# Reading the interface between a minibinder and catechol 2,3-dioxygenase

The target is a bacterial protein annotated as catechol 2,3-dioxygenase. Its binding site runs from a helix through an extended loop to a patch of strands, offering both nonpolar side chains and exposed backbone.

Target sequence: MISRIDHIVLTVRDIDRAAGFYSAVLGMQVETFAGGRKALHFGTQKINLQTLGQETRNHACIGSGDLCLITDMTPQDLLEHLALRGVSITEGPVAKTGARGPITSIYFNDPDGNLIEVSSYD

The binder has 66 residues and faces this site with two helices.

Starting sequence: SMEFTEEEKAELRELARKNLRQYYITQAWLRKALRNGGSERNIARYRAAMKIHMRLHREEMELAAQ

Structure prediction before any mutation:
């Protein structure tokens, strides 16, 4: 009876550095909350940031994140946006399959090596 | 705007280097797609991406030389 993902957690080396990256590169809004933790807000969803070992019940590793984010930007506009900000693209723009059908994707890594796919639906 | 500082010129040269690198990476993907009969749409995307990277490379180098 699961409707949607509410949030996920990314494990990073430095919460401020990671928050700066996602804010500057992907336009996410940074929220600070208890314990110096930060969340990244976009649309109606969020990503929580933690350092390695901050949560003892998971087996997270630095760089183990692998997620797909959706944009309303065209692939060409997204590419130019990333290139202007010095983001090193590891693949794309390229046709892939999303949860609801065909997407065009661009892949890159965040500062901790988490794999980020940003995609638009056709 | 005012003249770029030496630090700003160094940043522009680094951005230019990254865009040139991205141009050749995309060219490798284009060559693979052409060899393997990749979709026309992906081939067009790679060609467009190469143009963007080369344009940004040239613009950043020009600004760094001022």
């Amino acid at each position: 009876m699961i409707s949607r993902i509410d949030h996920i957690v990314l494990t990073v080396r430095d919460i401020d550095r990671a928050a700066g990256f996602y804010s500057a590169v992907l336009g996410m809004q940074v929220e600070t909350f208890a314990g110096g933790r930060k969340a990244l807000h976009f649309g109606t969803q969020k990503i929580n940031l933690q350092t390695l070992g901050q949560e003892t019940r998971n087996h997270a590793c630095i760089g183990s994140g692998d997620l797909c984010l959706i944009t309303d930007m065209t692939p060409q506009d997204l590419l130019e946006h990333l290139a202007l900000r010095g983001v090193s693209i590891t693949e794309g723009p390229v046709a892939k399959t999303g949860a609801r059908g065909p997407i065009t994707s661009i892949y890159f890594n965040d500062p901790d090596g988490n794999l980020i796919e940003v995609s638009s639906y056709d | 705007s005012m003249e770029f500082t030496e630090e700003e010129k160094a940043e522009l040269r680094e951005l230019a280097r990254k865009n040139l690198r991205q141009y050749y990476i995309t060219q490798a993907w284009l060559r693979k797609a052409l060899r393997n009969g990749g979709s026309e749409r992906n081939i067009a995307r790679y060609r467009a991406a190469m143009k963007i990277h080369m344009r940004l490379h040239r613009e950043e180098m020009e600004l760094a030389a001022q």

The target's helix contributes Q76, L79, E80 and A83 to R85, its loop runs from G86 to P93, and its strands carry V94, A95 and T104. All structures and effects described here are computed predictions, and none has been confirmed by experiment. Each mutant makes one substitution in the binder and is compared with the running best, which is initially the starting design.

## Along the target's loop, helix and strands

What does Q22→W, in the binder's first helix, do to the starting design?

It is predicted to diminish binding greatly. Q22 rests against target I89 and hydrogen-bonds to its backbone, whereas the tryptophan mutant cannot be placed reliably on the target. A bulky ring is probably a poor substitute for the slender amide, though there are no dependable new contacts to show this. Q22 stays.

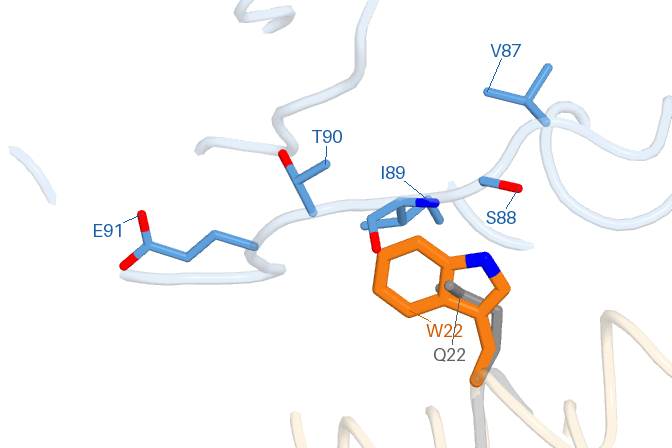
Q22→W, laid onto the earlier design's pose near target V87 to E91, with the old side chain gray, the new one orange and target residues blue. Here and below, any dashes link polar atoms that lie close in one sampled model; the description keeps to bonds found in a majority of the models.

How does L56→V, in the second helix, fare?

Predicted binding is much stronger. Leucine contacts target L84, while the shorter valine lies against both A83 and L84. Elsewhere, binder N19 gains contact with target A83 and a hydrogen bond to its backbone, and binder Q22 reaches target S88, although binder K18 loses its hydrogen bond to the target's G86 backbone. A side chain that branches close to the backbone may let both helices settle more snugly. V56 is carried forward.

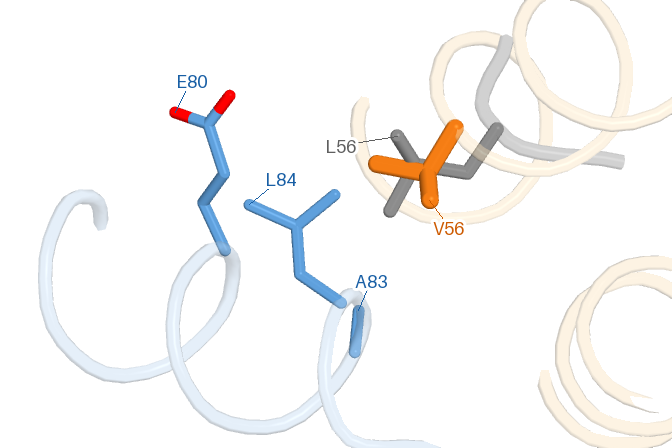
L56→V beside target E80, A83 and L84.

What follows from N42→W in the second helix?

The modelled interaction gets much weaker. Asparagine touches target V94 and hydrogen-bonds to the backbone of A95. Tryptophan spreads over target P93, V94, A95 and T104 but lacks that bond, while binder R45 loses its packing against P93 and T104, and binder Q22 loses target S88. The ring seems to crowd its neighbor as well as removing a polar anchor, so N42 remains.

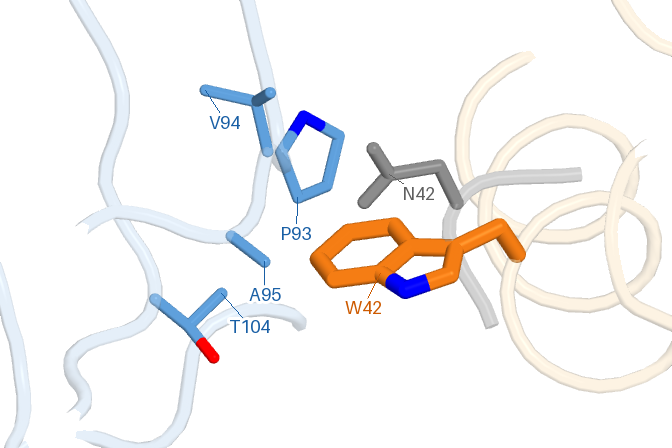
N42→W with target P93, V94, A95 and T104.

Back in the first helix, what is the effect of Q22→P?

This mutant is expected to be a far weaker binder. Glutamine lies against target S88 and I89 and bonds to the I89 backbone, but with proline no trustworthy bound arrangement emerges. Proline cannot supply that side-chain hydrogen bond and tends to distort helices, and either could contribute. The running best stands.

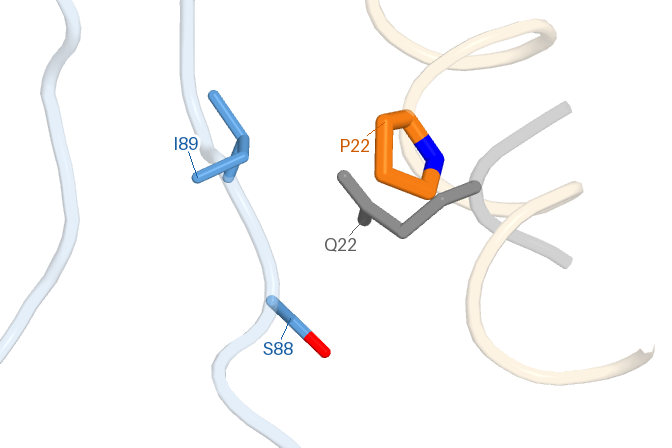
Q22→P near target S88 and I89.

Does R45→L, in the second helix, change the prediction?

Yes, it is predicted to boost binding greatly. Arginine contacts target P93 and T104 and hydrogen-bonds to the latter. Leucine gives up the bond but keeps both contacts and adds target V94. Binder R41 now supplies a hydrogen bond to T104 and leans on target A95. This largely nonpolar patch appears to suit a compact hydrophobic residue better than a long charged one. L45 joins V56 in the running best.

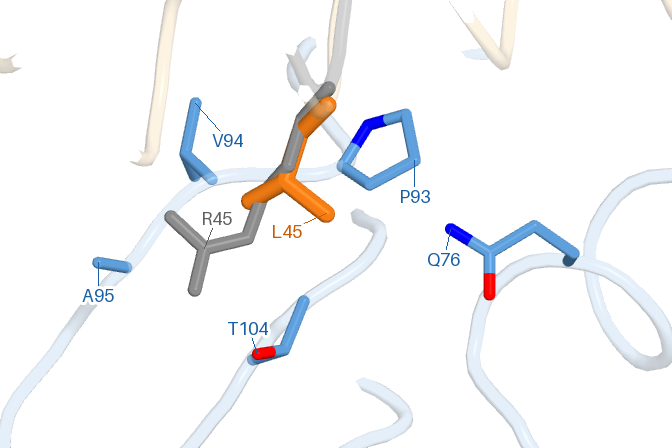
R45→L among target Q76, P93, V94, A95 and T104.

## Where the target's helix meets its loop

What happens with E60→F, toward the end of the second helix?

The modelled interaction gets stronger. Glutamate only grazes target A83 and L84, whereas phenylalanine sits against L84. Covering that leucine with a nonpolar ring plausibly outweighs the accompanying loss of contact between binder H53 and target L79. F60 is carried forward with L45 and V56.

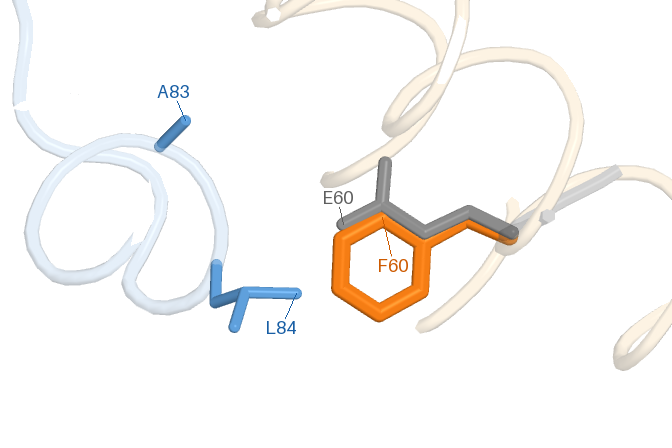
E60→F beside target A83 and L84.

How does the design respond to K18→S in the first helix?

Predicted binding is about the same. Lysine lies against target G86, which the short serine hardly reaches, and binder N42 loses its contact with target V94. Neither contact seems to contribute much here. The running best keeps K18.

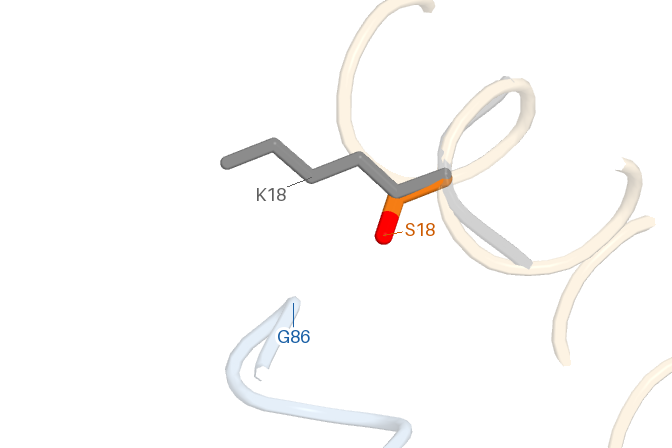
K18→S next to target G86.

One position along, what does N19→I do?

Predicted binding is far weaker. Isoleucine still touches target A83, but its hydrocarbon side chain cannot make asparagine's hydrogen bond to the A83 backbone. Binder K18, W29 and N42 also lose contact with target G86, I89 and V94, respectively. The bond may help hold the whole binder in register, and N19 is retained.

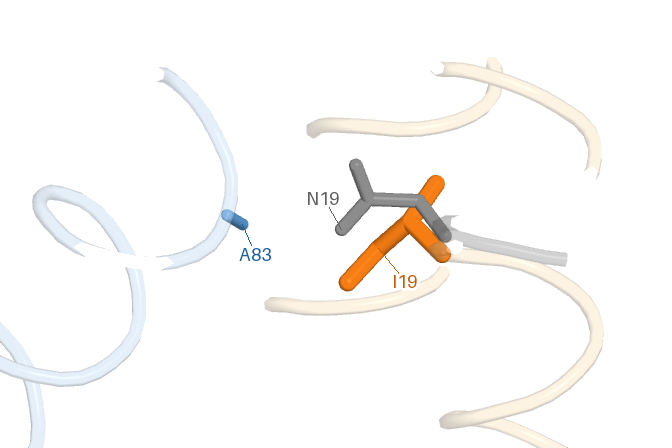
N19→I next to target A83.

## The second helix facing the target's helix

What comes of A49→L, in the middle of the second helix?

It is predicted to diminish binding sharply. Alanine sits against target P93, while leucine meets target L79 instead. Binder H53 gains target A83, but contacts on the strands fall away: binder R41 leaves A95, and binder N42 loses both V94 and its bond to the A95 backbone. The extra bulk probably levers the helix away from the strands. A49 stays.

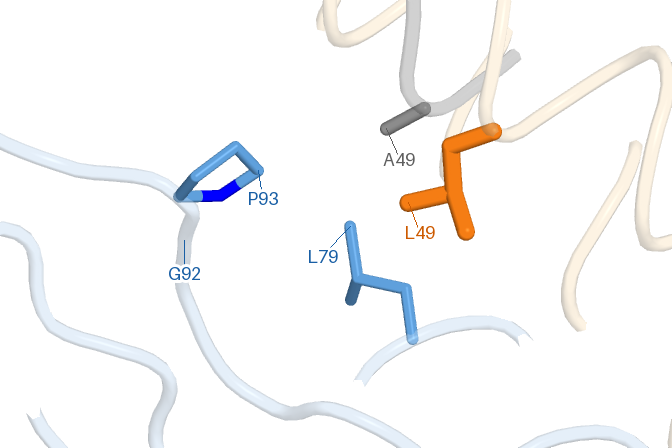
A49→L with target L79, G92 and P93.

How does V56→I compare with the running best?

The modelled interaction is essentially unchanged. Isoleucine keeps target L84 and trades A83 for E80, while binder N42 slips off target V94. Isoleucine and valine both branch at the beta carbon, unlike the original leucine, which suggests that shape matters more than size here. V56 remains.

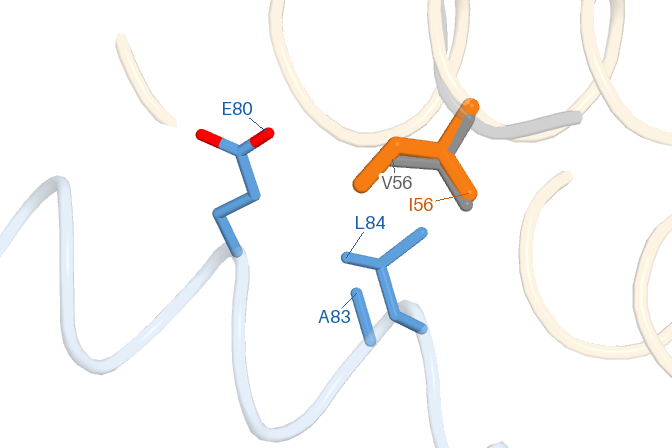
V56→I beside target E80, A83 and L84.

## The far end of the loop and the strands

What is the result of W29→D, late in the first helix?

The mutant is expected to be a weaker binder. Tryptophan covers target I89, T90 and E91, whereas aspartate makes no lasting contact, and binder N42 loses target V94. A short acid cannot replace the ring's broad surface and may also be repelled by target E91. W29 is kept.

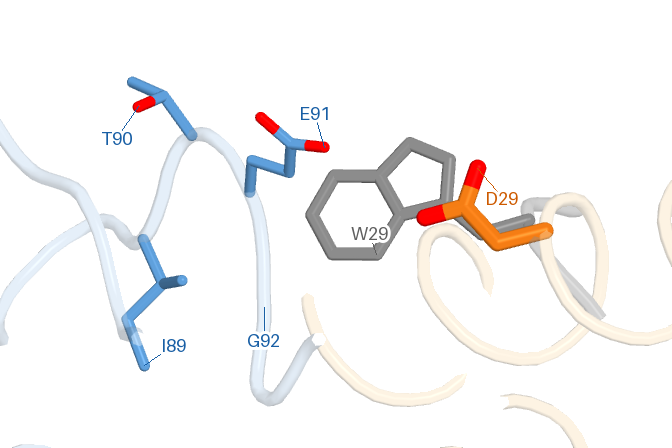
W29→D along target I89, T90, E91 and G92.

Early in the second helix, what does R41→K bring?

Predicted binding holds about level. Both side chains touch target A95, but lysine exchanges arginine's hydrogen bond to target T104 for a salt bridge with target D122. One polar interaction seems to compensate for the other. The running best retains R41.

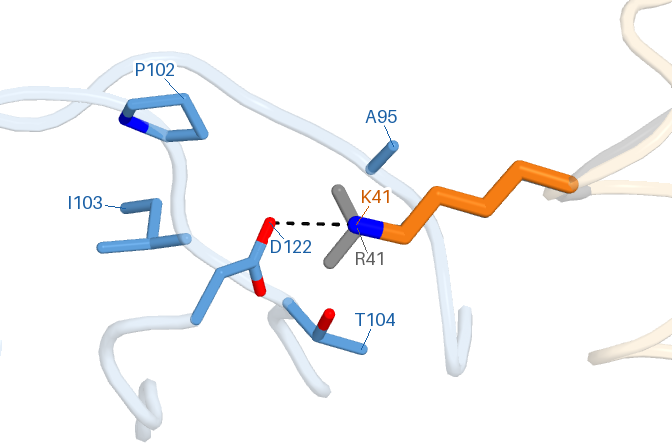
R41→K with target A95, T104 and D122.

## The first helix facing the start of the loop

What does L15→A, in the first helix, do?

The modelled interaction gets weaker. Leucine only skims target L84, R85 and G86, and alanine keeps just a faint touch on G86. Such marginal contacts do not readily explain the drop, though leucine might support the binder's own fold. L15 stays.

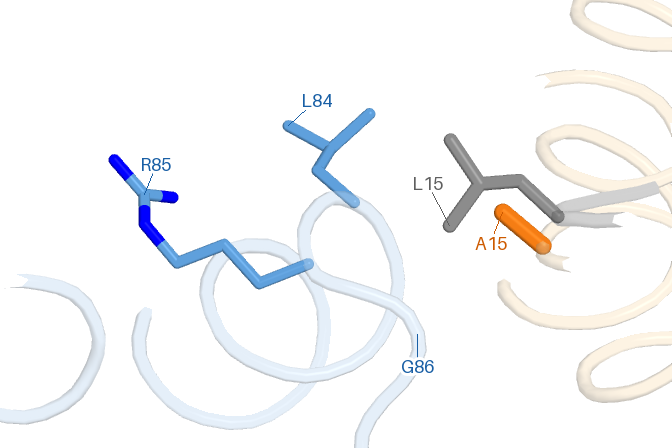
L15→A near target L84, R85 and G86.

How does Q22→W fare with L45, V56 and F60 in place?

It is expected to make a much weaker binder. This time tryptophan can be placed, against target G86, V87 and S88, but glutamine's contact with I89 and its backbone hydrogen bond are gone. Binder H53 regains target L79, while binder N19, W29 and N42 lose packing against target A83, I89 and V94, respectively. The ring apparently cannot replace the amide in either setting, and Q22 remains.

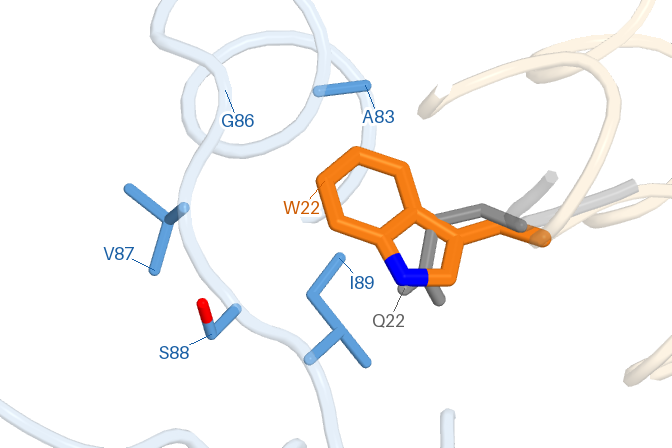
Q22→W with target A83 and G86 to I89.

What about L15→F, in the same helix?

Predicted binding is weaker. Phenylalanine brushes target L84 and R85 and loses leucine's light touch on G86. Binder H53 picks up target L79, and binder N42 loses target V94. The contacts give no clear cause, but since smaller and larger residues both fall short, leucine may simply fit the available space better. L15 is retained.

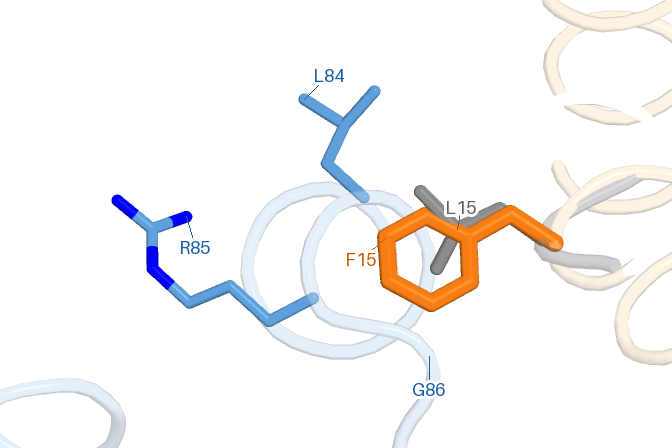
L15→F near target L84, R85 and G86.

What is the effect of Q22→A?

It is predicted to diminish binding. Alanine has no persistent contact with the target, forfeiting S88, I89 and the backbone hydrogen bond. Binder W29 stops packing against target I89 and T90, and binder N42 leaves target V94. In return, binder I25 meets target T90, W29 bonds to the T90 backbone, and binder Y46 bonds to target E91. This rearrangement may explain why a small, helix-friendly residue costs less than tryptophan or proline. The running best keeps Q22.

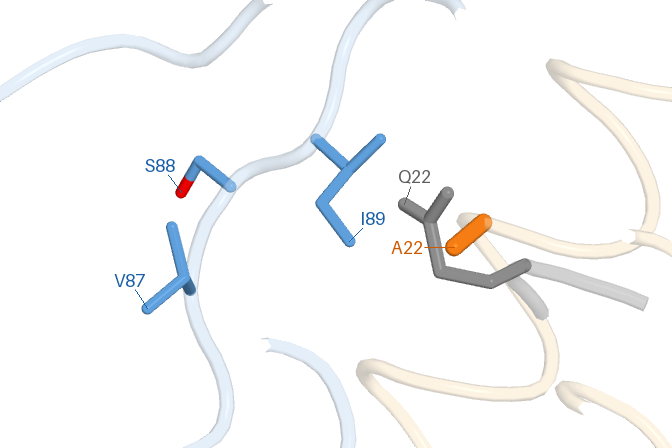
Q22→A beside target V87, S88 and I89.

## The whole interface

The best design overall carries R45→L, L56→V and E60→F. It is expected to be a far stronger binder than the starting design, and its interface is modelled with confidence.

Final sequence: SMEFTEEEKAELRELARKNLRQYYITQAWLRKALRNGGSERNIALYRAAMKIHMRVHREFMELAAQ

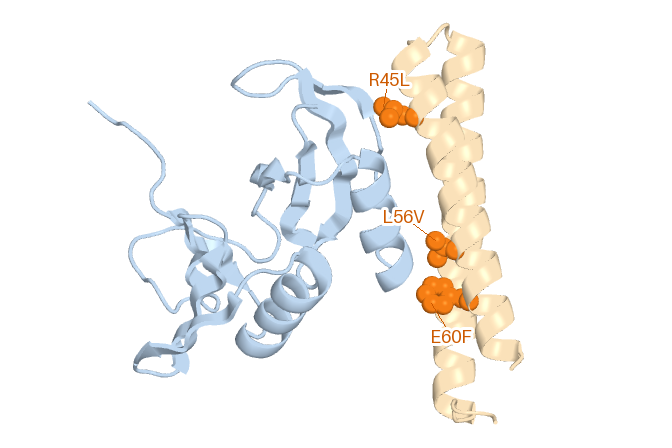
The final complex, with the target pale blue, the binder pale orange and the side chains that differ from the start as orange spheres.

The predictions favor a binder that meets this target's exposed backbone with amide side chains: N19 to target A83, Q22 to target I89 and N42 to target A95. Around these anchors they favor nonpolar residues of the right shape. That means a broad ring at binder position 29 over the loop, leucine at 45 against target P93, V94 and T104, a small alanine at 49, and valine or isoleucine at 56 with phenylalanine at 60 against target L84. Leucine is preferred at binder position 15, while 18 tolerates lysine or serine and 41 accepts arginine or lysine.

The predictions argue against trading the anchoring amides for hydrophobic bulk, putting proline or alanine at binder position 22, enlarging 49 to leucine, or placing a short acid at 29. Added nonpolar contact is expected to help where it leaves the amides' hydrogen bonds to the target's backbone intact.